Designing a minibinder against a NUDIX domain-containing protein

The target, a NUDIX domain-containing protein from Candidatus Nanohaloarchaea: MADFYLAANALIKEDGKYLMVQEGKEHVKGTYNIPGGGVEHGENPVEAVKREVMEETGLEVTSIDGLIGVFNSYSSKDGHPVIVHVFSCQVEDKEPEPQKDEEILEAEFKDPDNIQRDKLRNDIVERAIRLKSKESLLPVESFEEYRHPYMDSEPTPD

The starting binder, 81 residues long: GEDEEEEEEEEEEEREYHHWMMELELKYAEQLLERYEKLIEELEEEEDDEDAKEIKELLKEEKEFLKEMMEQIREFLEEAR

Computed backbone of the complex, before any changes:
């Protein structure tokens, strides 16, 4: 009933451009999205977004400004509902690199006004940018303080 | 046997994780809903601004999603008790 997939994506702005990844997966190949992906078992969404940004772009998230919002999406594979958390994040000052073992064709900062709408995975990046322009951010302490104890798992080493 | 006991423990852990995540999602959705309502009020003072009109419409759509999401989460938490 409350059977959602959970995803976490990052809005990362530098010099008027946003960090984007170009998907290589067959169903969405060639479309651009903000970096992110599914929240894995035992993660909170903050942990997920940090992991996904590193995995897809090679950049470390150095800080999270806050939660911009949660957005409705659907899995392209099976139509299952997805809650997409979008965080405003900062990353290290380094060139992003596409991660081909994550099926990413490009990872680069782009001006969203220069991306054709049919080349965007969905409208979440546009919605997030518009909300961010009004400084609609929630602090992330709730996610970080609310930790699920592992009953038979060891902590993941950092 | 021990294999069945381990499966029951893993299923309970997954159920507890999902319950924990749904409580967290509900908490965040309530905070977002409150924030969106305040933004809508602020944008009503900018009635003649085309960008304000578009963002207000976006916020109303996102509020609708949040309310639907919260209703589904509350039903899940009631059944998972």
């Amino acid at each position: 009933m409350a059977d959602f997939y959970l995803a976490a994506n990052a809005l990362i702005k530098e010099d008027g451009k946003y960090l984007m990844v170009q998907e290589g997966k067959e169903h969405v190949k060639g479309t651009y999205n903000i970096p992110g992906g599914g929240v894995e078992h035992g993660e909170n969404p903050v942990e997920a977004v940090k992991r996904e940004v590193m995995e897809e772009t090679g950049l470390e998230v150095t800080s999270i400004d806050g939660l911009i919002g949660v957005f409705n999406s659907y899995s392209s594979k099976d139509g299952h509902p997805v809650i997409v958390h979008v965080f405003s994040c900062q990353v290290e000052d380094k060139e992003p690199e596409p991660q081909k073992d994550e099926e990413i064709l490009e990872a680069e900062f782009k001006d969203p006004d220069n991306i054709q709408r049919d080349k965007l995975r969905n409208d979440i990046v546009e919605r997030a940018i518009r909300l961010k322009s009004k400084e609609s951010l929630l602090p992330v302490e709730s996610f970080e303080e609310y930790r699920h104890p592992y009953m038979d798992s060891e902590p993941t080493p950092d | 046997g021990e294999d069945e006991e381990e499966e029951e423990e893993e299923e309970e852990e997954e159920r507890e994780y999902h319950h924990w995540m749904m409580e967290l999602e509900l908490k965040y959705a309530e905070q977002l809903l409150e924030r969106y309502e305040k933004l809508i009020e602020e944008l009503e003072e900018e009635e003649d601004d085309e960008d304000a009109k578009e963002i207000k419409e976006l916020l109303k759509e996102e509020k609708e999603f949040l309310k639907e999401m919260m209703e589904q989460i509350r039903e899940f938490l009631e059944e998972a008790r």

The site centred on target strands carrying Leu6, Val70, Phe71, Ile83 and His85. Around them lay the Glu40 to Asn44 loop, a helix bearing Arg127, Arg130, Leu131 and Lys134, and a stretch containing Leu138, Phe143 and Tyr146. The binder covered this surface with two helices.

All structures and binding outcomes here were computed, and none was measured. Each step mutated the parent sequence, meaning the best binder found up to that point.

Step 1. L24F with L58I was expected to leave binding about as it was, and the parent sequence stayed. On the binder's first helix, Phe24 lay against target Phe143 and Tyr146, as leucine had. On the second, Ile58 kept target Arg127 and Leu131 and added Arg130. Both sites apparently tolerated another hydrophobic shape.

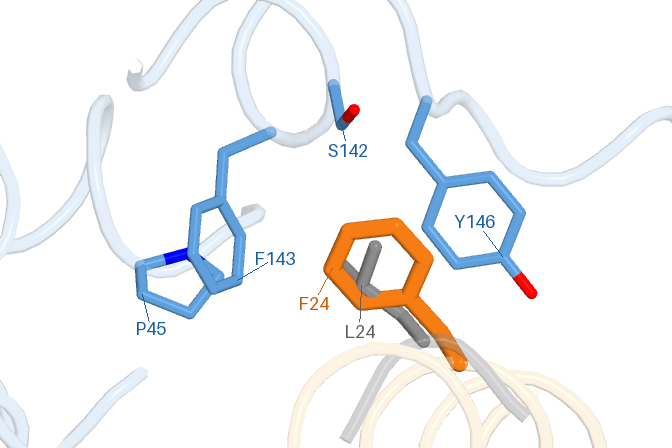
L24F beside target Phe143 and Tyr146, with the old side chain gray, the new one orange and target residues blue. Each close-up shows one of several predicted models, with close polar atoms joined by dashes; the text counts only contacts that most of the models share.

Step 2. The thing to know about Y28E with E62A was that the pair weakened the predicted interaction, so it was dropped. Binder Tyr28 had rested on target Leu67, Leu138 and Phe143, a greasy patch ill suited to a charge. The binder adopted a different pose, with its Glu28 hydrogen bonding to target His41. Binder Ala62 could not replace glutamate's salt bridge to target Arg127. Either change could have been responsible.

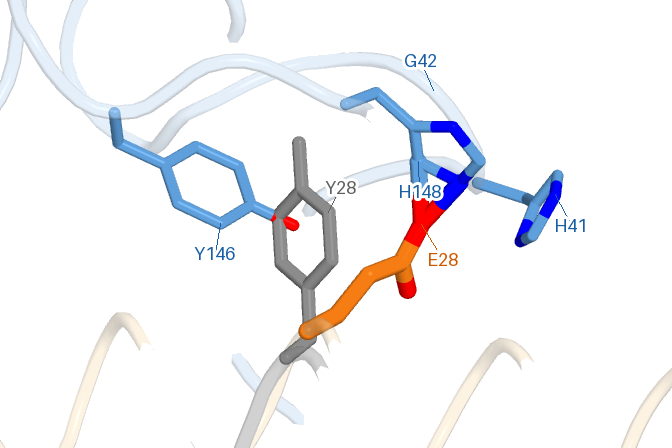
Y28E near target His41 and Tyr146, with the old binder laid onto the new pose.

Step 3. The modelled interface after Y28I with F76Y was plausibly more stable, and this variant became the parent sequence. Binder Ile28 stayed hydrophobic but touched only target Phe143, giving up tyrosine's wider contacts and its hydrogen bond to the target Pro139 backbone. Binder Tyr76 met target Ala2 as before. Elsewhere, binder Glu14 and Ile73 reached target His41 and Phe4, respectively. The helices may have seated better, though the local contacts did not explain the gain.

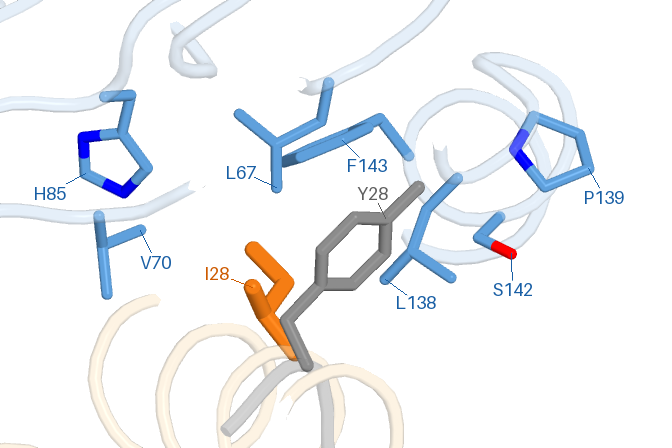
Y28I among target Leu67, Leu138, Pro139 and Phe143.

Step 4. M21L with Q31K, compared with the parent sequence, was predicted to roughly preserve affinity and was not kept. Binder Leu21 held target Leu6 but lacked methionine's reach to target Pro45. Binder Lys31, like glutamine, lay along target Leu138 and hydrogen bonded to target Ser142.

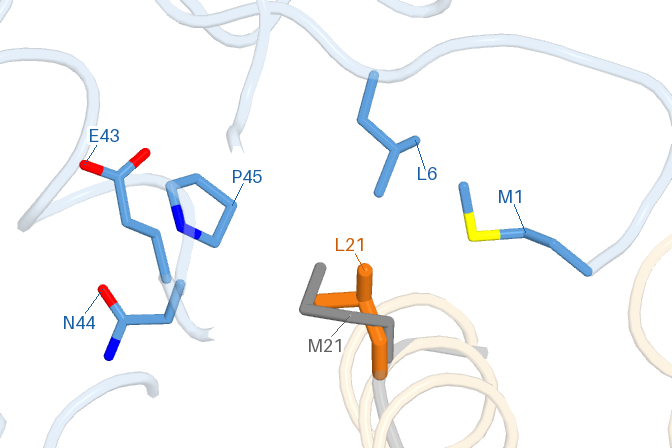
M21L near target Leu6 and Pro45.

Step 5. The binder bearing I55V and L58I engaged the target more tightly in the model and became the parent sequence. Binder Val55 added target Arg130 to the existing Lys134 contact, while Ile58 met the same target residues as leucine. Binder Asp51 gained a salt bridge to target Arg130. Perhaps the smaller valine let the helices nestle together. L58I had brought no gain in step 1, but different partner mutations prevented crediting valine alone.

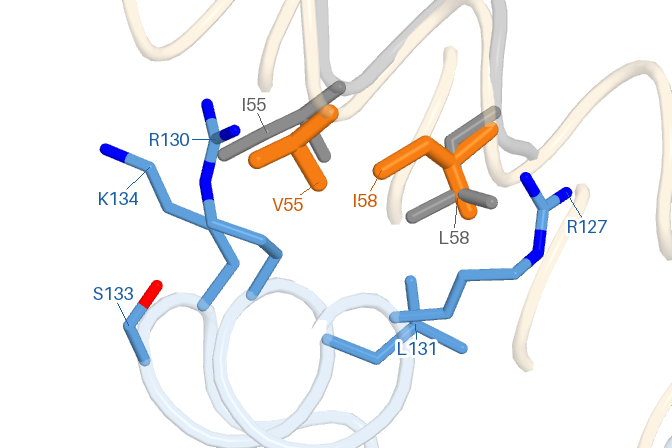
I55V and L58I facing target Arg127, Arg130, Leu131 and Lys134.

Step 6. The Y17F and W20K variant was predicted to bind less tightly and was set aside. Lacking a hydroxyl, binder Phe17 lost the hydrogen bonds to the backbone of target Glu40 and Glu43. Binder Trp20 had spread over target Asn44, Glu145 and Tyr150, whereas the slender lysine only grazed target Tyr146.

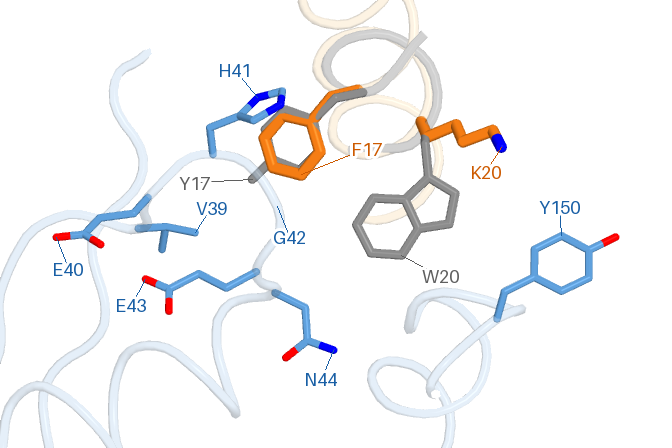
Y17F and W20K near target Glu40 to Asn44 and Tyr150.

Step 7. Y17F with M21Q was expected to leave binding much the same, so the parent sequence stood. Binder Phe17 again lost the hydrogen bonds but still leaned on target His41, Gly42 and Tyr150. Binder Gln21 kept target Leu6 and released Pro45. The hydroxyl therefore looked dispensable, which pointed to W20K as the likelier cost in step 6.

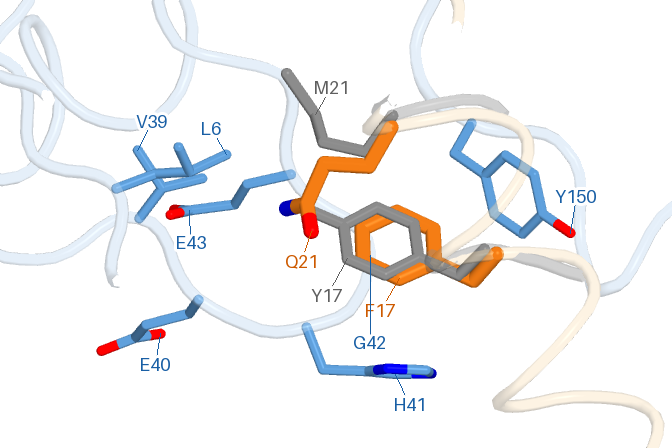
Y17F and M21Q near target Leu6, His41, Gly42 and Tyr150.

Step 8. Y17F with E62N weakened the computed interaction and was discarded. Binder Phe17 remained against target His41 and Gly42. On the second helix, binder Asn62 hydrogen bonded to target Arg127 and the Val70 backbone, but the salt bridge was gone. Given step 7, losing the negative charge was the more probable cause.

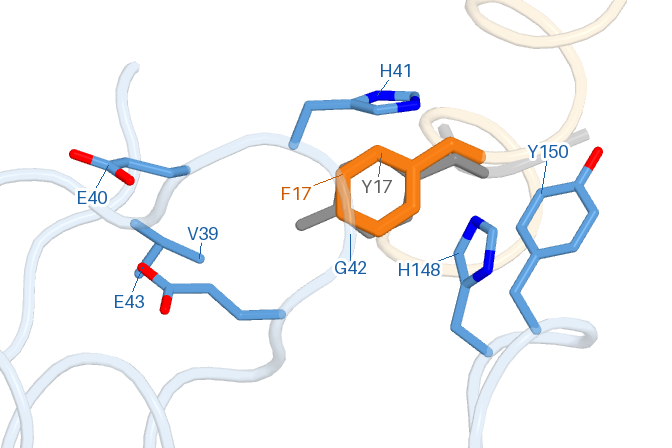
Y17F beside target His41, Gly42 and His148.

Step 9. After E25A with K27R, the predicted interface was plausibly less stable, and neither mutation was retained. Binder Glu25 had lain against target Leu6 and hydrogen bonded to target His85, while the short alanine scarcely reached the strands. Binder Arg27 preserved lysine's salt bridge to target Glu145 and added contact with Tyr146, making E25A the stronger suspect.

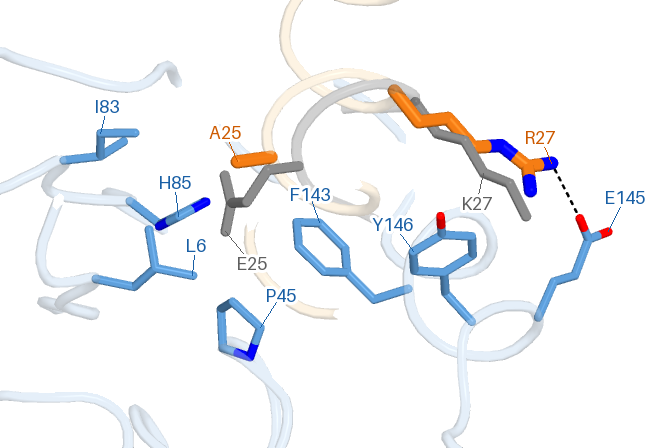
E25A and K27R near target Leu6, His85, Glu145 and Tyr146.

Step 10. Y17F with R35A was predicted to reduce affinity relative to the parent sequence, which stayed. Binder Phe17 sat as in step 8. Binder Arg35 had hydrogen bonded to the target Glu135 backbone and stretched along target Leu138, but alanine made no lasting contact. That long side chain probably helped secure the loop.

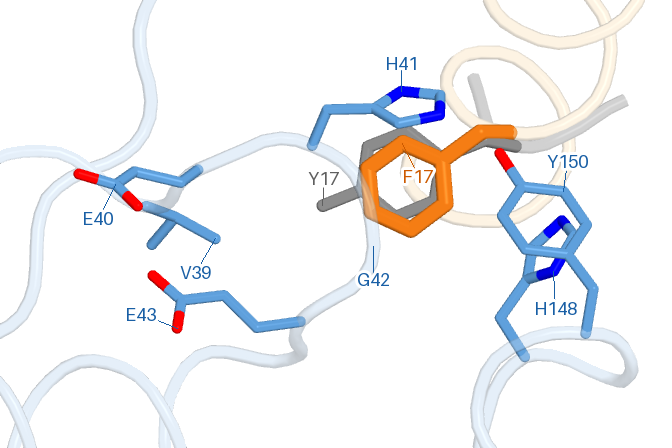
Y17F against the target Val39 to Glu43 loop, with His148 and Tyr150 nearby.

Step 11. With Y17F and D51E, the modelled binder engaged the target about as tightly as the parent sequence and did not replace it. Binder Phe17 touched target His41, Gly42 and Tyr146. Binder Glu51 kept its charge but lost aspartate's salt bridges to target Arg130 and Lys134, suggesting that these peripheral pairings mattered little.

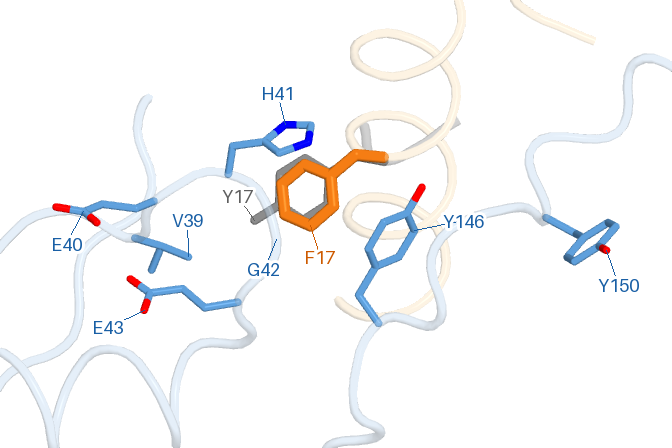
Y17F near target His41, Gly42 and Tyr146.

Step 12. The E13Q and Y36V variant bound less tightly in the prediction and was dropped. Binder Gln13 settled on target Tyr150, which glutamate had only brushed. Binder Val36 fell short of target Leu131, and binder Leu39 and Leu43 also lost their contacts. The Leu131 contact had vanished without penalty in steps 7 and 11, so this wider loosening seemed the better explanation.

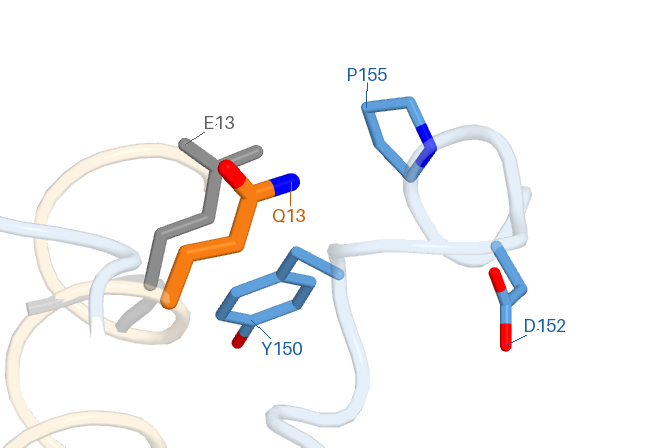
E13Q beside target Tyr150, Asp152 and Pro155.

Step 13. I58E with F65Y was expected to weaken binding and was not adopted. Binder Glu58 formed a salt bridge with target Arg130 but abandoned Arg127 and Leu131. Binder Phe65 had covered target Val70, Phe71 and Asn72, whereas tyrosine met Arg127 instead. The pose shifted, and the new charge pair apparently could not repay the lost hydrophobic packing.

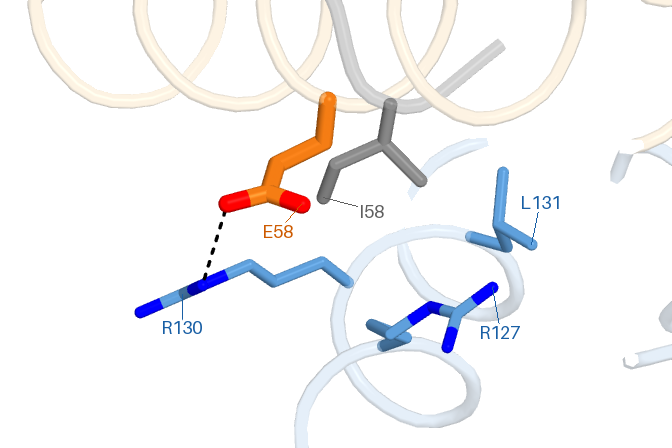
I58E facing target Arg127, Arg130 and Leu131.

Step 14. Y17V with F65H weakened the predicted interaction, leaving the parent sequence in place. Binder Val17 left the target Glu40 loop for His148 and Tyr150. Binder His65 left the strands to hydrogen bond with target Arg127. As in step 13, a more polar ring gave up phenylalanine's seat, though its share of the loss was uncertain.

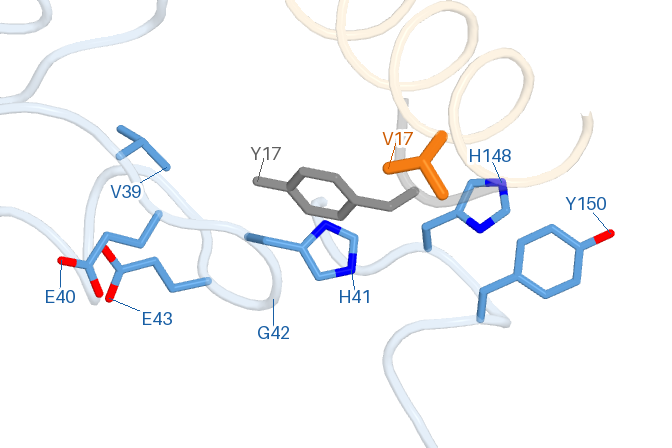
Y17V near target Glu40 to Glu43, His148 and Tyr150.

Step 15. The computed interface after E16D with E25Q was plausibly as stable as before, and the pair was not carried forward. Binder residue 16 barely reached the target in either form. Binder Gln25 kept the contact with target Leu6 and the hydrogen bond to His85. Together with step 9, this suggested that length and hydrogen bonding counted for more than charge here.

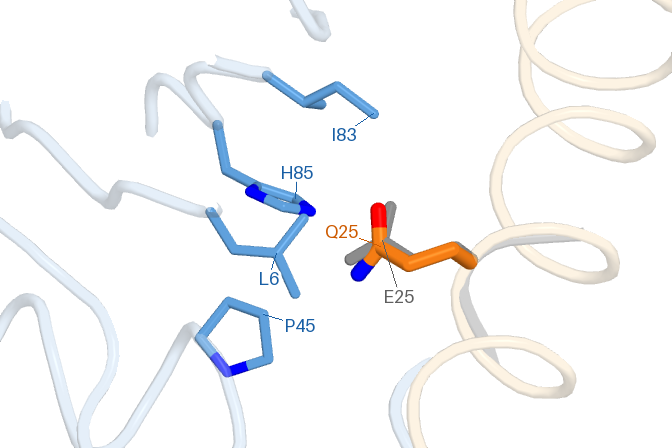
E25Q beside target Leu6 and His85.

Step 16. L24Y with Y36M was predicted to reduce affinity sharply and was discarded. Binder Tyr24 hydrogen bonded to the target Glu145 backbone but lost Phe143. Phenylalanine had been tolerated here in step 1, so the hydroxyl may have drawn the ring out of place. Binder Met36 lost target Leu131, and binder Leu32 lost target Leu138. The contacts did not fully account for so large a drop.

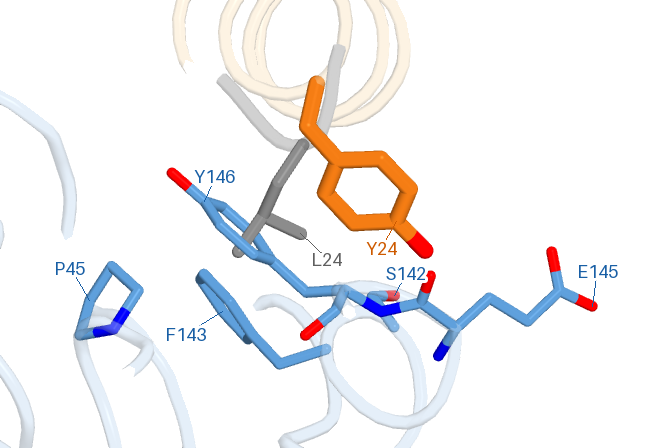
L24Y among target Phe143, Glu145 and Tyr146.

Step 17. The binder bearing M22L and I73V engaged the target less tightly in the model, so the parent sequence stayed. Binder Met22 and Ile73 had both touched target Phe4. Valine still did, but leucine made no stable contact, and binder Met69 moved from target Val70 to Phe4. The shorter side chains may have disturbed this hydrophobic cluster.

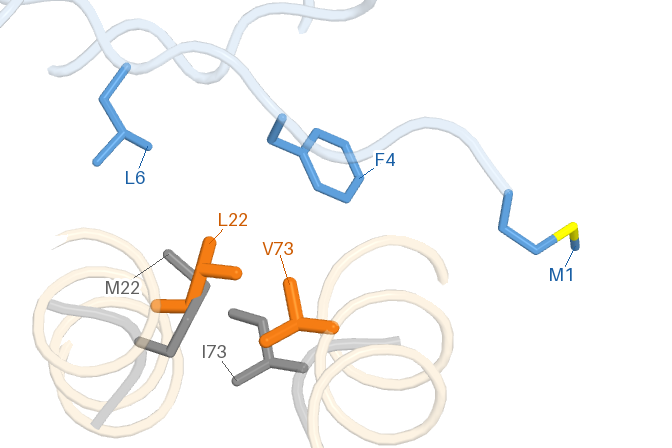
M22L and I73V around target Met1, Phe4 and Leu6.

The best design came from step 5 and carried Y28I, I55V, L58I and F76Y. Its predicted binding was far better than the starting binder's, and its interface was modelled with confidence.

The final sequence: GEDEEEEEEEEEEEREYHHWMMELELKIAEQLLERYEKLIEELEEEEDDEDAKEVKEILKEEKEFLKEMMEQIREYLEEAR

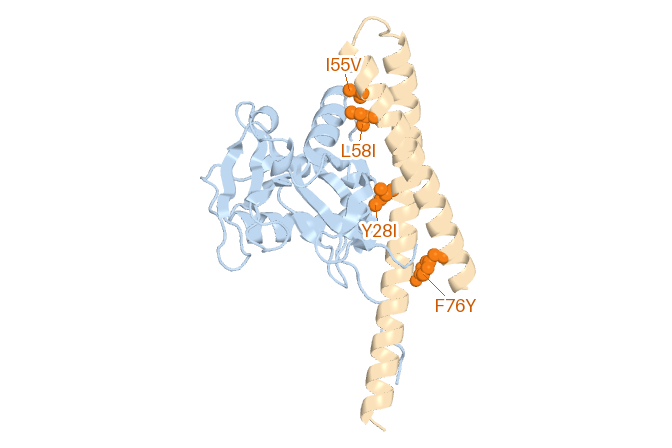
The final complex, with the target pale blue, the binder pale orange and side chains that differ from the start as orange spheres.

Mutations always came in pairs, so preferences at single positions remained inferences. The predictions favored a hydrophobic core, with binder Leu24 and Ile28 on target Phe143, binder Leu32, Phe65 and Met69 around target Val70, and binder Met22 and Ile73 on target Phe4. Compact, branched side chains at binder positions 55 and 58 suited the target helix bearing Leu131.

Around that core, they favored aromatic rings at binder positions 17, 20 and 36, binder Glu62 paired with target Arg127, and binder Arg35 reaching the target Glu135 backbone. Either glutamate or glutamine at binder position 25 suited target His85. Binder positions 16, 21, 31 and 51 were forgiving of the changes tried.

The predictions disfavored variants that put a charge at binder position 28 or 58, placed a polar ring at 24 or 65, or cut back the side chains at 20, 25, 35 or 62. Above all, they argued against trading hydrophobic packing for a new hydrogen bond or salt bridge.